# Mutating a minibinder against ClpS

The target was ClpS, the ATP-dependent Clp protease adapter protein of Desulfotalea psychrophila. The binding site lay mainly on its helices, where nonpolar side chains alternated with glutamines, threonines and acidic residues.

Target sequence: MTEDKQQSDSATIDDIETREPPMYRVLIHNDDYTSMDFVVAILMQIFSKTEAVAEEIMLTVHSSEVGVAGLYTHEIAETKVAIVHQLAEQNEFPLRCSLEKE

Starting minibinder, 93 residues: SKKSLSEFLEALRQSNMYIYGQKAAQLLEVIEKKPDKEKYFKKANKLREKVIKNANSGEGKKLADLIEAFLEKAKKGPVTDEDLDDLFDKALA

Structure prediction before any mutation:
């Protein structure tokens, strides 16, 4: 059997597509106990905001219950959230972040 | 009794959790630029967790120093798969 057989292998199509990694918004949630100045400091140091922009985001969190800290790939966003949660815990704040796929 | 913005900023700048966590984040930024980045995410996430968990110990400092040495090499030119494998072998051993 040396026939070059046509393949019923249309299912062997390379399914590797152009890679555009999904981006995630890091959301900061309001609570009644976390210092507003701590939120501003986190936004400046972890999320690289200027003081003015960080204050604007902090006020949005306070007024609208949620604010956007930044947009990152999944692994970077998870790392920033983990750092924020540990820093909040060390300062005895219940501050929480979450991720939202864009 | 409450810290001011400047007091929080000073405390964060001196915090091992912040300093070492930022190095782990910078490592991920380097990995994200590689075409085959996905094969490194599991090890990078493990290293991040290990650094964060050990931030206030000599182990955390050793891990942060390994990451910093890698990052310094990355500033000088493209990093190879061997560079990453060497980092992870030393850090996750």
């Amino acid at each position: 059997m040396t026939e070059d057989k046509q393949q019923s292998d249309s299912a062997t199509i390379d399914d590797i597509e152009t890679r555009e990694p999904p981006m995630y918004r890091v959301l900061i949630h309001n609570d009644d106990y976390t210092s507003m100045d701590f939120v501003v400091a986190i936004l400046m140091q972890i999320f690289s905001k200027t003081e003015a922009v960080a204050e604007e985001i902090m006020l949005t969190v306070h007024s609208s219950e949620v604010g956007v800290a930044g947009l990152y790939t999944h692994e970077i966003a998870e790392t920033k959230v983990a750092i924020v949660h540990q820093l909040a815990e060390q300062n005895e704040f219940p501050l929480r972040c979450s991720l939202e796929k864009e | 009794s409450k810290k001011s913005l400047s007091e929080f900023l000073e405390a964060l700048r001196q915090s091992n959790m912040y300093i070492y966590g930022q190095k782990a984040a910078q490592l991920l930024e380097v990995i994200e630029k590689k075409p085959d980045k996905e094969k490194y995410f599991k090890k990078a996430n493990k290293l991040r967790e290990k650094v964060i968990k050990n931030a206030n110990s000599g182990e955390g400092k050793k891990l942060a120093d390994l990451i910093e040495a890698f990052l310094e090499k990355a500033k000088k030119g493209p990093v190879t798969d061997e560079d990453l494998d060497d980092l992870f072998d030393k850090a996750l051993a």

Each trial mutated the working design, meaning the best design up to that point. All structures and outcomes were computed, and none was confirmed by experiment. Residues belong to the binder unless identified as the target's.

## Trial 1

Histidine went in place of loop residue Ser15, which grazed target Leu87 and Gln90, and valine in place of Gly21 in helix 2, which grazed target Thr79 and Ile83. Here the mutations sharply lowered predicted binding, and the starting design was kept. No reliable binding pose emerged; perhaps one or both positions lacked room for a larger side chain.

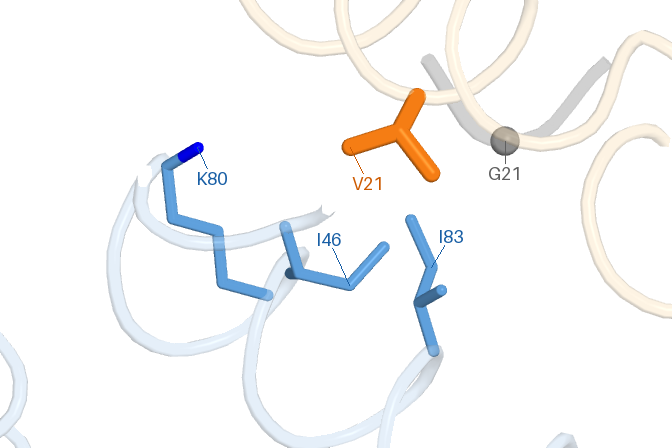
Valine in place of Gly21, with the old residue gray, the new one orange, and target Ile46, Lys80 and Ile83 blue. The close-ups each come from a single predicted structure, whose polar contacts are dashed; the text goes by what most predictions agree on, which may be fewer bonds.

## Trial 2

This trial put threonine in place of Tyr18, serine in place of Leu28 and tyrosine in place of Asn56. In helix 2, Tyr18 had hydrogen-bonded to target Gln45 and rested on Ile46, while Leu28 covered target Glu75, Ile76 and Thr79. Loop residue Asn56 had brushed target Gln90.

Following these mutations, the binder was predicted to bind far more weakly. Its placement became uncertain, plausibly because small polar residues could not replace the lost ring and hydrocarbon surface.

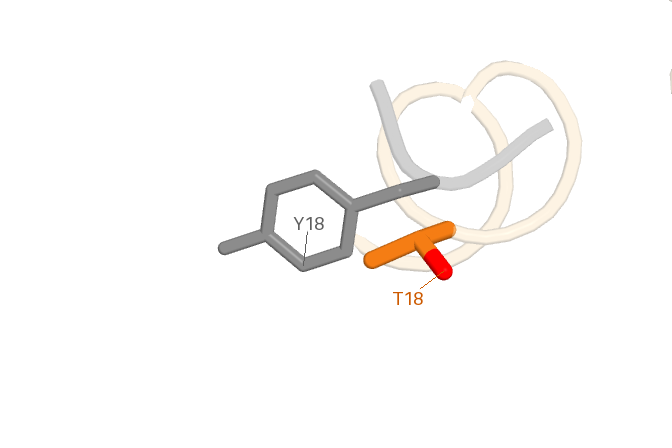
Threonine in place of Tyr18, with the old binder overlaid on the new pose and no target residue near enough to draw.

## Trial 3

Helix 3 received tyrosine in place of Lys37, tyrosine in place of Phe41 and leucine in place of Arg48. The old residues had touched target Pro21 (lightly), Glu75 and Thr79, respectively. The variant's predicted affinity was maintained, and the working design stood. Each replacement kept the same partner, suggesting that a hydrocarbon chain could serve against target Thr79 without arginine's charge.

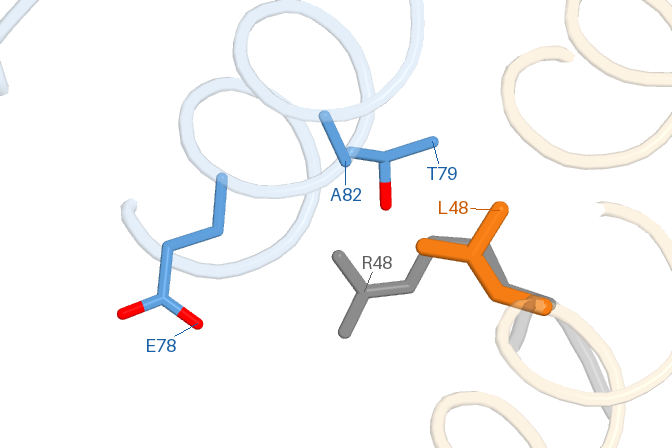
Leucine in place of Arg48, beside target Glu78, Thr79 and Ala82.

## Trial 4

The mutations were valine in place of Leu28, lysine in place of Glu49 and aspartate in place of Asn56. Leu28 had lain against target Glu75, Ile76 and Thr79; Glu49, in helix 3, had no consistent partner, and Asn56 just reached target Gln90.

With these in place, the binder greatly underperformed the working design in the prediction. No dependable pose remained to distinguish the effect of the shorter side chain from that of the altered charges.

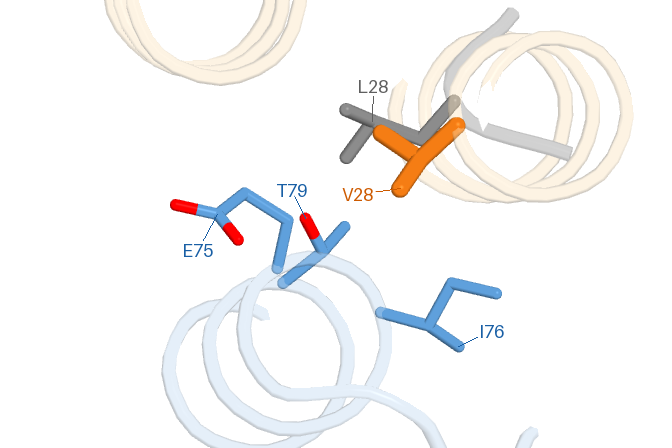
Valine in place of Leu28, with target Glu75, Ile76 and Thr79.

## Trial 5

Valine in place of Leu28 was now combined with leucine in place of Phe41 and arginine in place of Asn45. All the old residues had bordered target Glu75, Asn45 only marginally. After these mutations, the binder showed a probable loss in predicted affinity and was set aside.

Arg45 formed a salt bridge with target Glu75, but Val28 lost target Ile76 and Thr79, Leu41 had no stable contact, and Glu32 lost its hydrogen bond to target Thr73. The new ion pair apparently did not offset those losses.

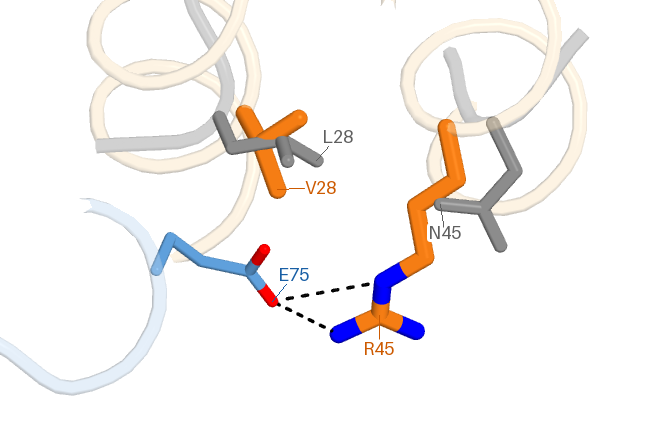
Valine in place of Leu28 and arginine in place of Asn45, near target Glu75, with the old binder overlaid on the new pose.

## Trial 6

Asparagine went in place of Lys3, tyrosine in place of Leu9 and serine in place of Ile52. Loop residue Lys3 had skimmed target Ser35, Asp37 and Asn91. Leu9 in helix 1 had packed against target Ala41, Met44 and Gln45, and Ile52 in helix 3 against target Gln86.

Against the working design, computed binding was much weaker. The binder had no well-defined pose; crowding at position 9 and lost packing at 52 were possible causes.

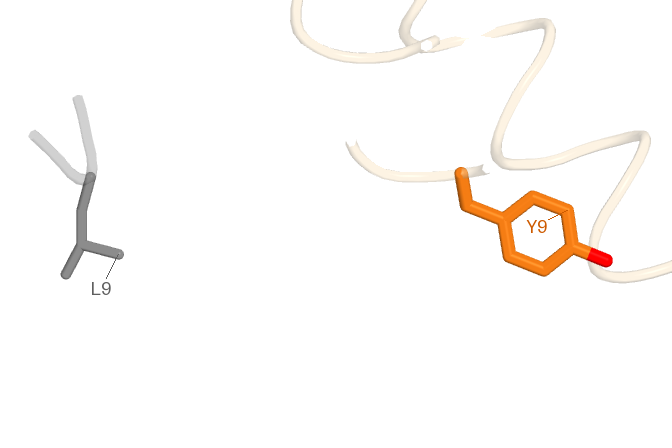
Tyrosine in place of Leu9, with the old binder overlaid on the new pose and no target residue within drawing range.

## Trial 7

Isoleucine in place of Leu9, which met target Ala41, Met44 and Gln45, accompanied leucine in place of Arg48, which met target Thr79. Here the pair greatly lowered predicted binding.

Both positions kept their partners, though Tyr18 lost its hydrogen bond to target Gln45 and Asn45 gained one to target Glu75. Since trial 3 had tolerated Leu48, suspicion fell on Ile9, whose branch next to the backbone may have fitted poorly.

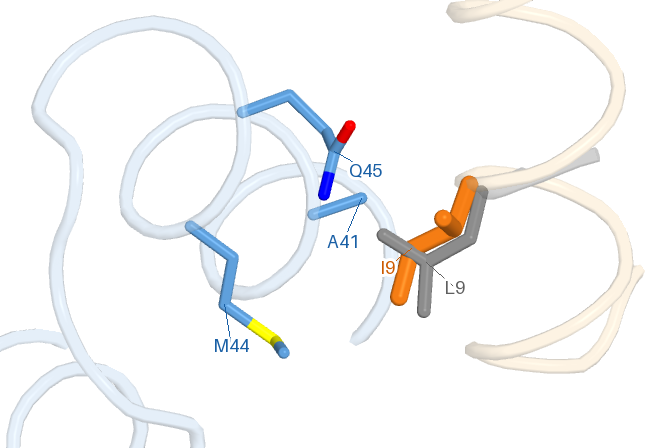
Isoleucine in place of Leu9, with target Ala41, Met44 and Gln45.

## Trial 8

This variant had valine in place of Leu12, asparagine in place of Tyr18 and histidine in place of Phe41. Leu12, in helix 1, had spanned target Ala41, Gln45 and Leu87; Tyr18 had engaged target Gln45 and Ile46, and Phe41 target Glu75. Following these mutations, the binder was expected to bind far more weakly. It could not be placed reliably, perhaps because several packing side chains had shrunk at once.

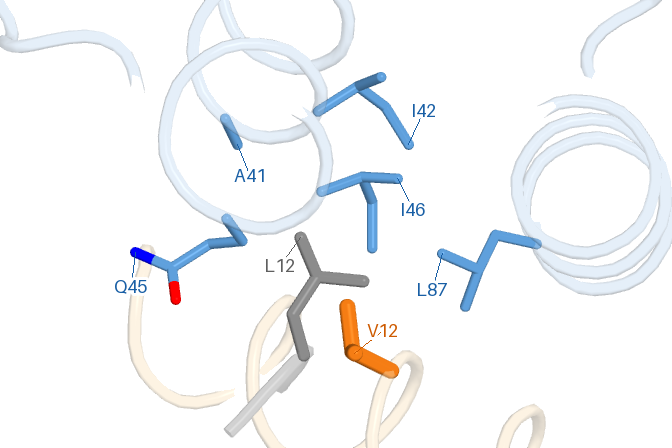
Valine in place of Leu12, with target Ala41, Ile42, Gln45, Ile46 and Leu87.

## Trial 9

The starting design received lysine in place of Leu5, threonine in place of Ala25 and glutamine in place of Arg48. Leu5, in helix 1, had touched target Asp37, Val40, Ala41 and Glu51. Target Thr79 had supported Arg48 and been grazed by Ala25 of helix 2. The variant's predicted affinity increased, and it became the working design.

Lys5 formed salt bridges with target Glu51 and Glu55, Thr25 lightly touched target Ile76, Thr79, Lys80 and Ile83, and Gln48 stayed on target Thr79. Charge pairing or better filling at position 25 could have helped, but neither was isolated.

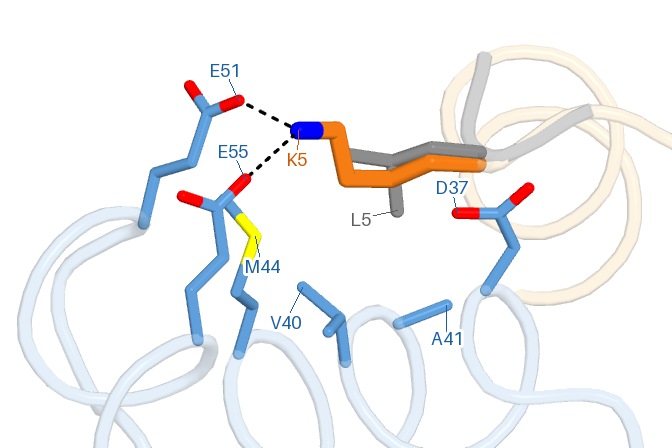
Lysine in place of Leu5, with target Asp37, Val40, Ala41, Met44, Glu51 and Glu55.

## Trial 10

Methionine went in place of Leu9, against target Ala41, Met44 and Gln45, and leucine in place of Thr25, which sat loosely over the target helix bearing Thr79. With both in place, the binder was predicted to outperform the working design, and both were carried forward.

Met9 kept the same partners and Leu25 packed against target Thr79, Lys80 and Ile83, although Arg13 lost its hold on target Gln45. Leucine may have filled a gap, while flexible, unbranched methionine may have adapted well to its surface.

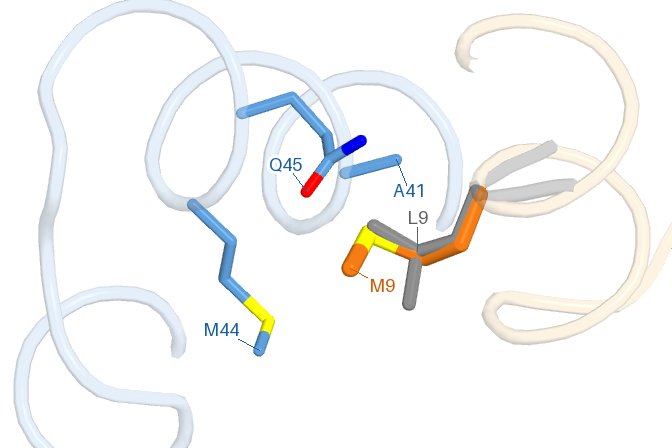
Methionine in place of Leu9, with target Ala41, Met44 and Gln45.

## Trial 11

Alanine went in place of Lys5, the partner of target Glu51 and Glu55, and arginine in place of Gln48, on target Thr79. After these mutations, the binder showed parity in predicted affinity with the working design, which was retained.

Ala5 touched only target Asp37 and Val40. Arg48 hydrogen-bonded to target Thr79 and the backbone of target Glu78, and Arg13 regained target Gln45. Either the salt bridges had contributed little, or the new contacts compensated.

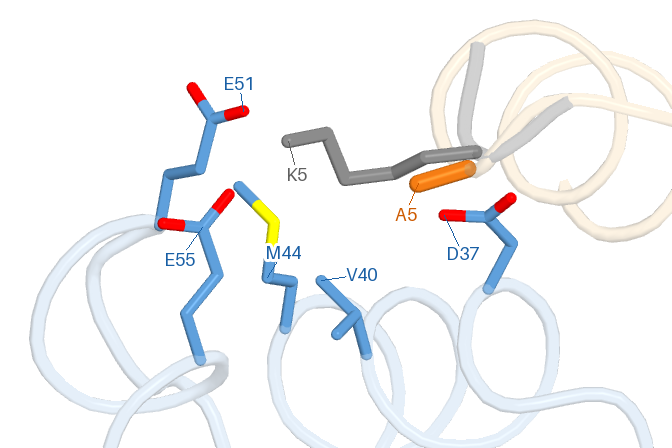
Alanine in place of Lys5, with target Asp37, Val40, Met44, Glu51 and Glu55.

## Trial 12

Alanine in place of Lys5 and arginine in place of Gln48 were repeated, adding valine in place of Ala55, a loop residue without a regular target partner. Against the working design, predicted binding was stronger, and all three mutations were adopted.

Ala5 again met target Asp37 and Val40, and Arg48 hydrogen-bonded to target Thr79. Comparison with trial 11 pointed to Val55 as the source of the gain. It merely brushed target Gln90, however, so the contacts did not explain why.

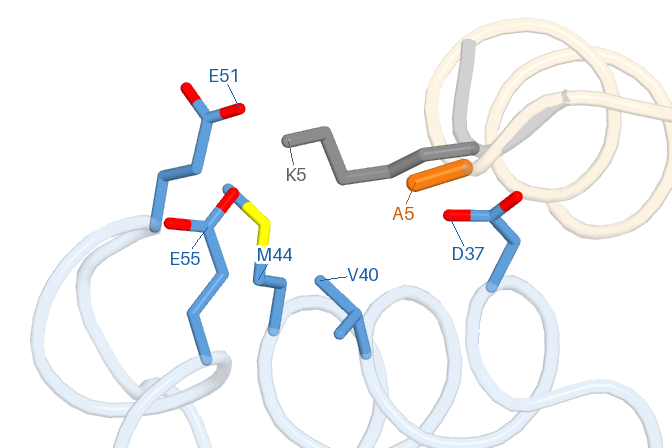
Alanine in place of Lys5 in this variant, with target Asp37, Val40, Met44, Glu51 and Glu55.

## Trial 13

The mutations were asparagine in place of Met9, aspartate in place of Lys37 and lysine in place of Arg48. Met9 had covered target Ala41, Met44 and Gln45, Lys37 had grazed target Pro21, and Arg48 had bonded to target Thr79.

Following these changes, the binder was predicted to bind far more weakly. No trustworthy pose resulted. A short amide would likely suit the target's alanine and methionine poorly, though the other mutations may have contributed.

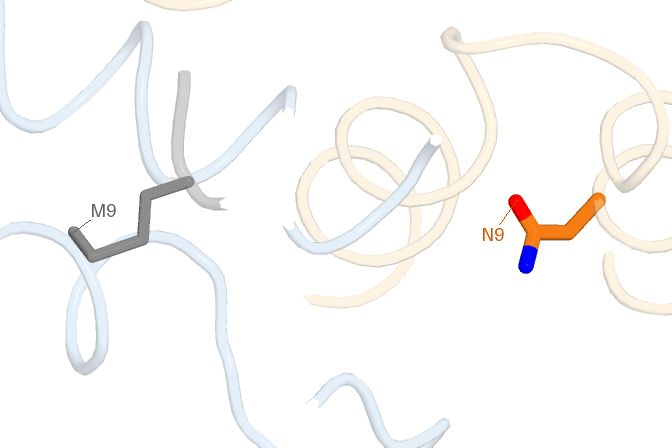
Asparagine in place of Met9, with the old binder overlaid on the new pose and no target residue close enough to show.

## Trial 14

Isoleucine went in place of Phe8, which reached from helix 1 to target Ser35, Asp37, Phe38 and Phe93, and tyrosine in place of Phe41, on target Glu75. The variant's computed affinity was maintained, and neither mutation was adopted.

Ile8 met target Asp37, Phe38 and Ala41, Tyr41 stayed on target Glu75, and Glu32 left target Thr73. An aromatic ring thus seemed dispensable at position 8.

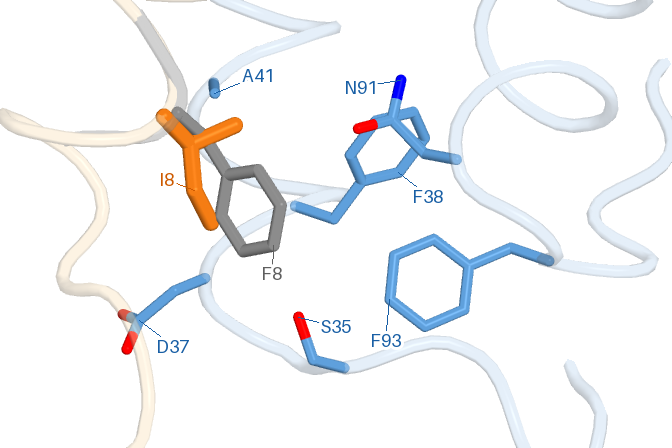
Isoleucine in place of Phe8, with target Ser35, Asp37, Phe38, Ala41, Asn91 and Phe93.

## Trial 15

This trial put leucine in place of Phe8, glycine in place of Arg13 and tyrosine in place of Met17. Phe8 had occupied the patch around target Phe38, Arg13 had hydrogen-bonded to target Gln45, and Met17, in helix 2, had covered target Ile83, Gln86 and Leu87. With these in place, the binder was predicted to underperform the working design.

Leu8 retained only target Asp37 and Phe38, Gly13 scarcely reached target Gln45, and Tyr17 lay on target Gln86 and Gln90. Reduced nonpolar packing, or glycine's tendency to destabilize helices, may have outweighed new hydrogen bonds elsewhere.

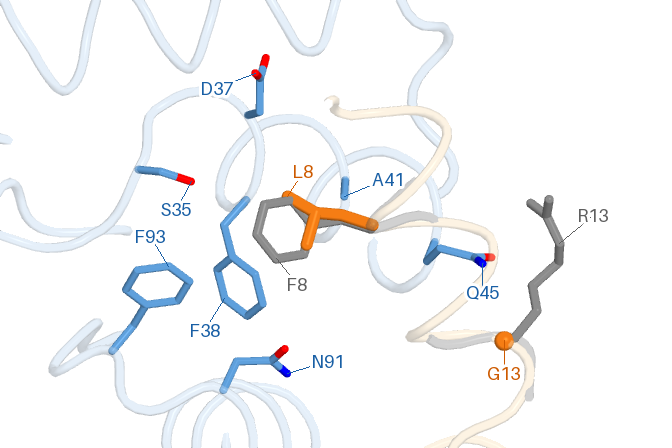
Leucine in place of Phe8 and glycine in place of Arg13, with target residues including Asp37, Phe38, Gln45 and Phe93.

## Trial 16

Leucine in place of Ala24, a helix 2 residue that grazed target Thr79, joined valine in place of Leu28 and leucine in place of Phe41, both neighbors of target Glu75. The modelled affinity matched that of the working design, which was kept.

Val28 held target Glu75 and Ile76 but lost Thr79, while Leu24 and Leu41 preserved their predecessors' contacts. The smaller side chains at 28 and 41 appeared tolerable in this combination.

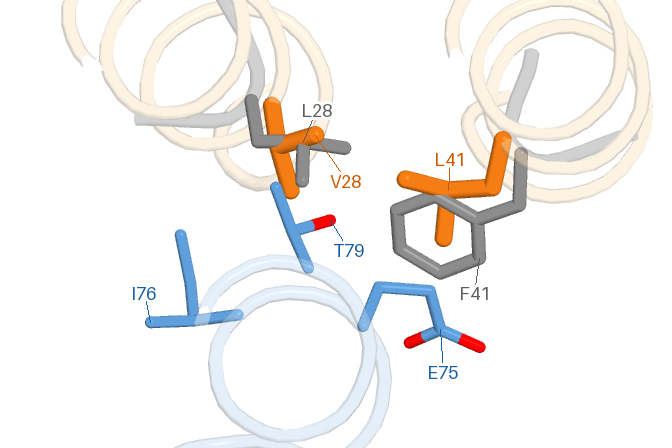
Valine in place of Leu28 and leucine in place of Phe41, with target Glu75, Ile76 and Thr79.

## Trial 17

Tryptophan went in place of Phe8, glutamate in place of Arg13 and leucine in place of Phe41, at the contacts around target Phe38, Gln45 and Glu75, respectively. After these mutations, the binder showed parity in expected affinity and was not adopted.

Trp8 covered target Asp37, Phe38, Asn91 and Phe93, and Leu41 kept its partner. Glu13 hydrogen-bonded to target Gln45, whose amide can both donate and accept, which may explain why either charge served.

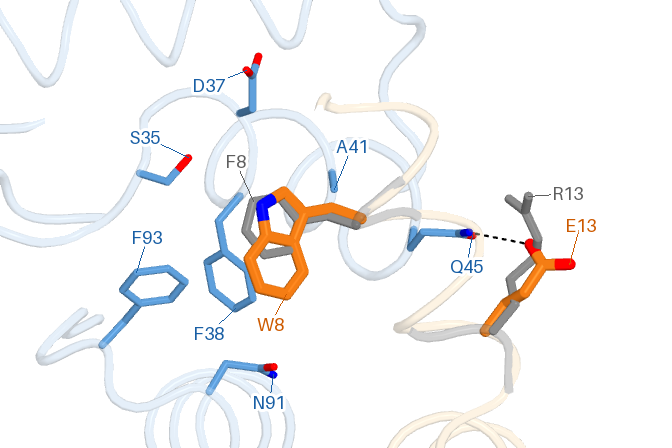
Tryptophan in place of Phe8 and glutamate in place of Arg13, with target residues including Phe38, Gln45, Asn91 and Phe93.

## Trial 18

Isoleucine in place of Ala5, on target Asp37 and Val40, came with serine in place of Arg13, bonded to target Gln45. Against the working design, predicted binding was equivalent, so nothing was carried forward.

Ile5 found no additional partners, and Ser13 hardly touched target Gln45. That glutamine gained a hydrogen bond involving the backbone at binder Met9, a possible compensation.

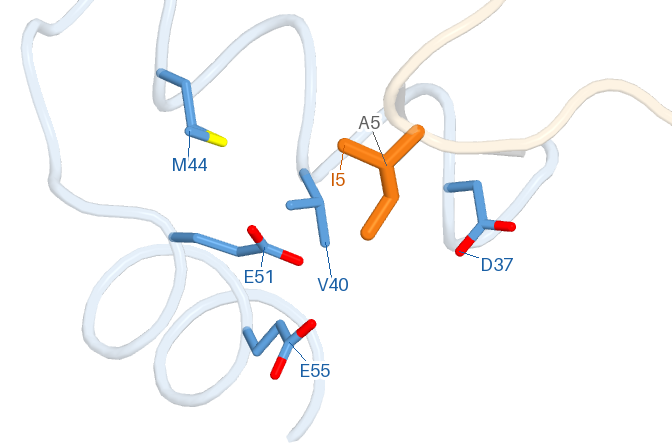
Isoleucine in place of Ala5, with target Asp37, Val40, Met44, Glu51 and Glu55.

## Trial 19

Valine in place of Leu28 and leucine in place of Phe41 were tested with Ala24 unchanged. Both old residues had touched target Glu75, and Leu28 also target Ile76 and Thr79. Here the pair lowered predicted binding and was set aside.

Val28 again lost target Thr79, and Leu25 lost target Ile83, despite added packing elsewhere. Comparison with trial 16 implied that Leu24 had offset the cost, although its faint target contact did not show how.

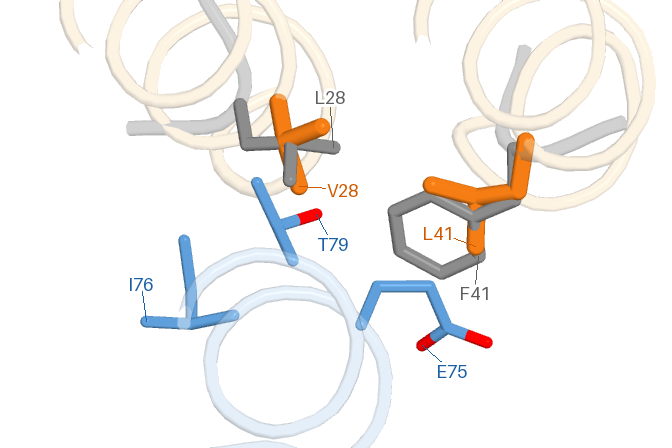
Valine in place of Leu28 and leucine in place of Phe41 in this variant, with target Glu75, Ile76 and Thr79.

## What the target wants from a binder

The best design came from trial 12 and was predicted to bind far better than the start. It carried alanine in place of Leu5, methionine in place of Leu9, leucine in place of Ala25 and valine in place of Ala55.

Final sequence: SKKSASEFMEALRQSNMYIYGQKALQLLEVIEKKPDKEKYFKKANKLREKVIKNVNSGEGKKLADLIEAFLEKAKKGPVTDEDLDDLFDKALA

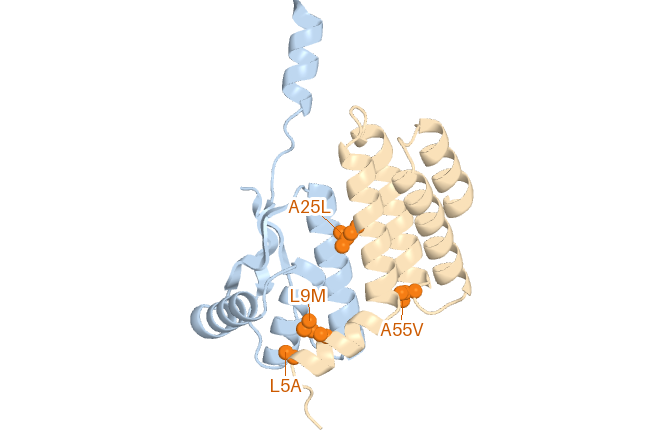
The final complex, with the target pale blue, the binder pale orange, and side chains that differ from the start as orange spheres.

The predictions favored broad nonpolar packing supported by hydrogen bonds. In helix 1, this meant a sizeable hydrophobic residue at 8 against target Phe38, with methionine or leucine at 9 and leucine at 12 against target Ala41 and Gln45. In helix 2, Met17, Leu25 and Leu28 covered the target helix from Glu75 to Leu87, while Tyr18 hydrogen-bonded to target Gln45. Ile52 rested on target Gln86, and valine was preferred to alanine at 55. Positions 5, 13, 41 and 48 accepted several chemistries.

The predictions disfavored isoleucine, tyrosine or asparagine at 9, small polar residues at 18, shortening at 28 without compensation, and added bulk at 15 and 21 together. Because those mutations came in combinations, they are cautions rather than rules for single positions.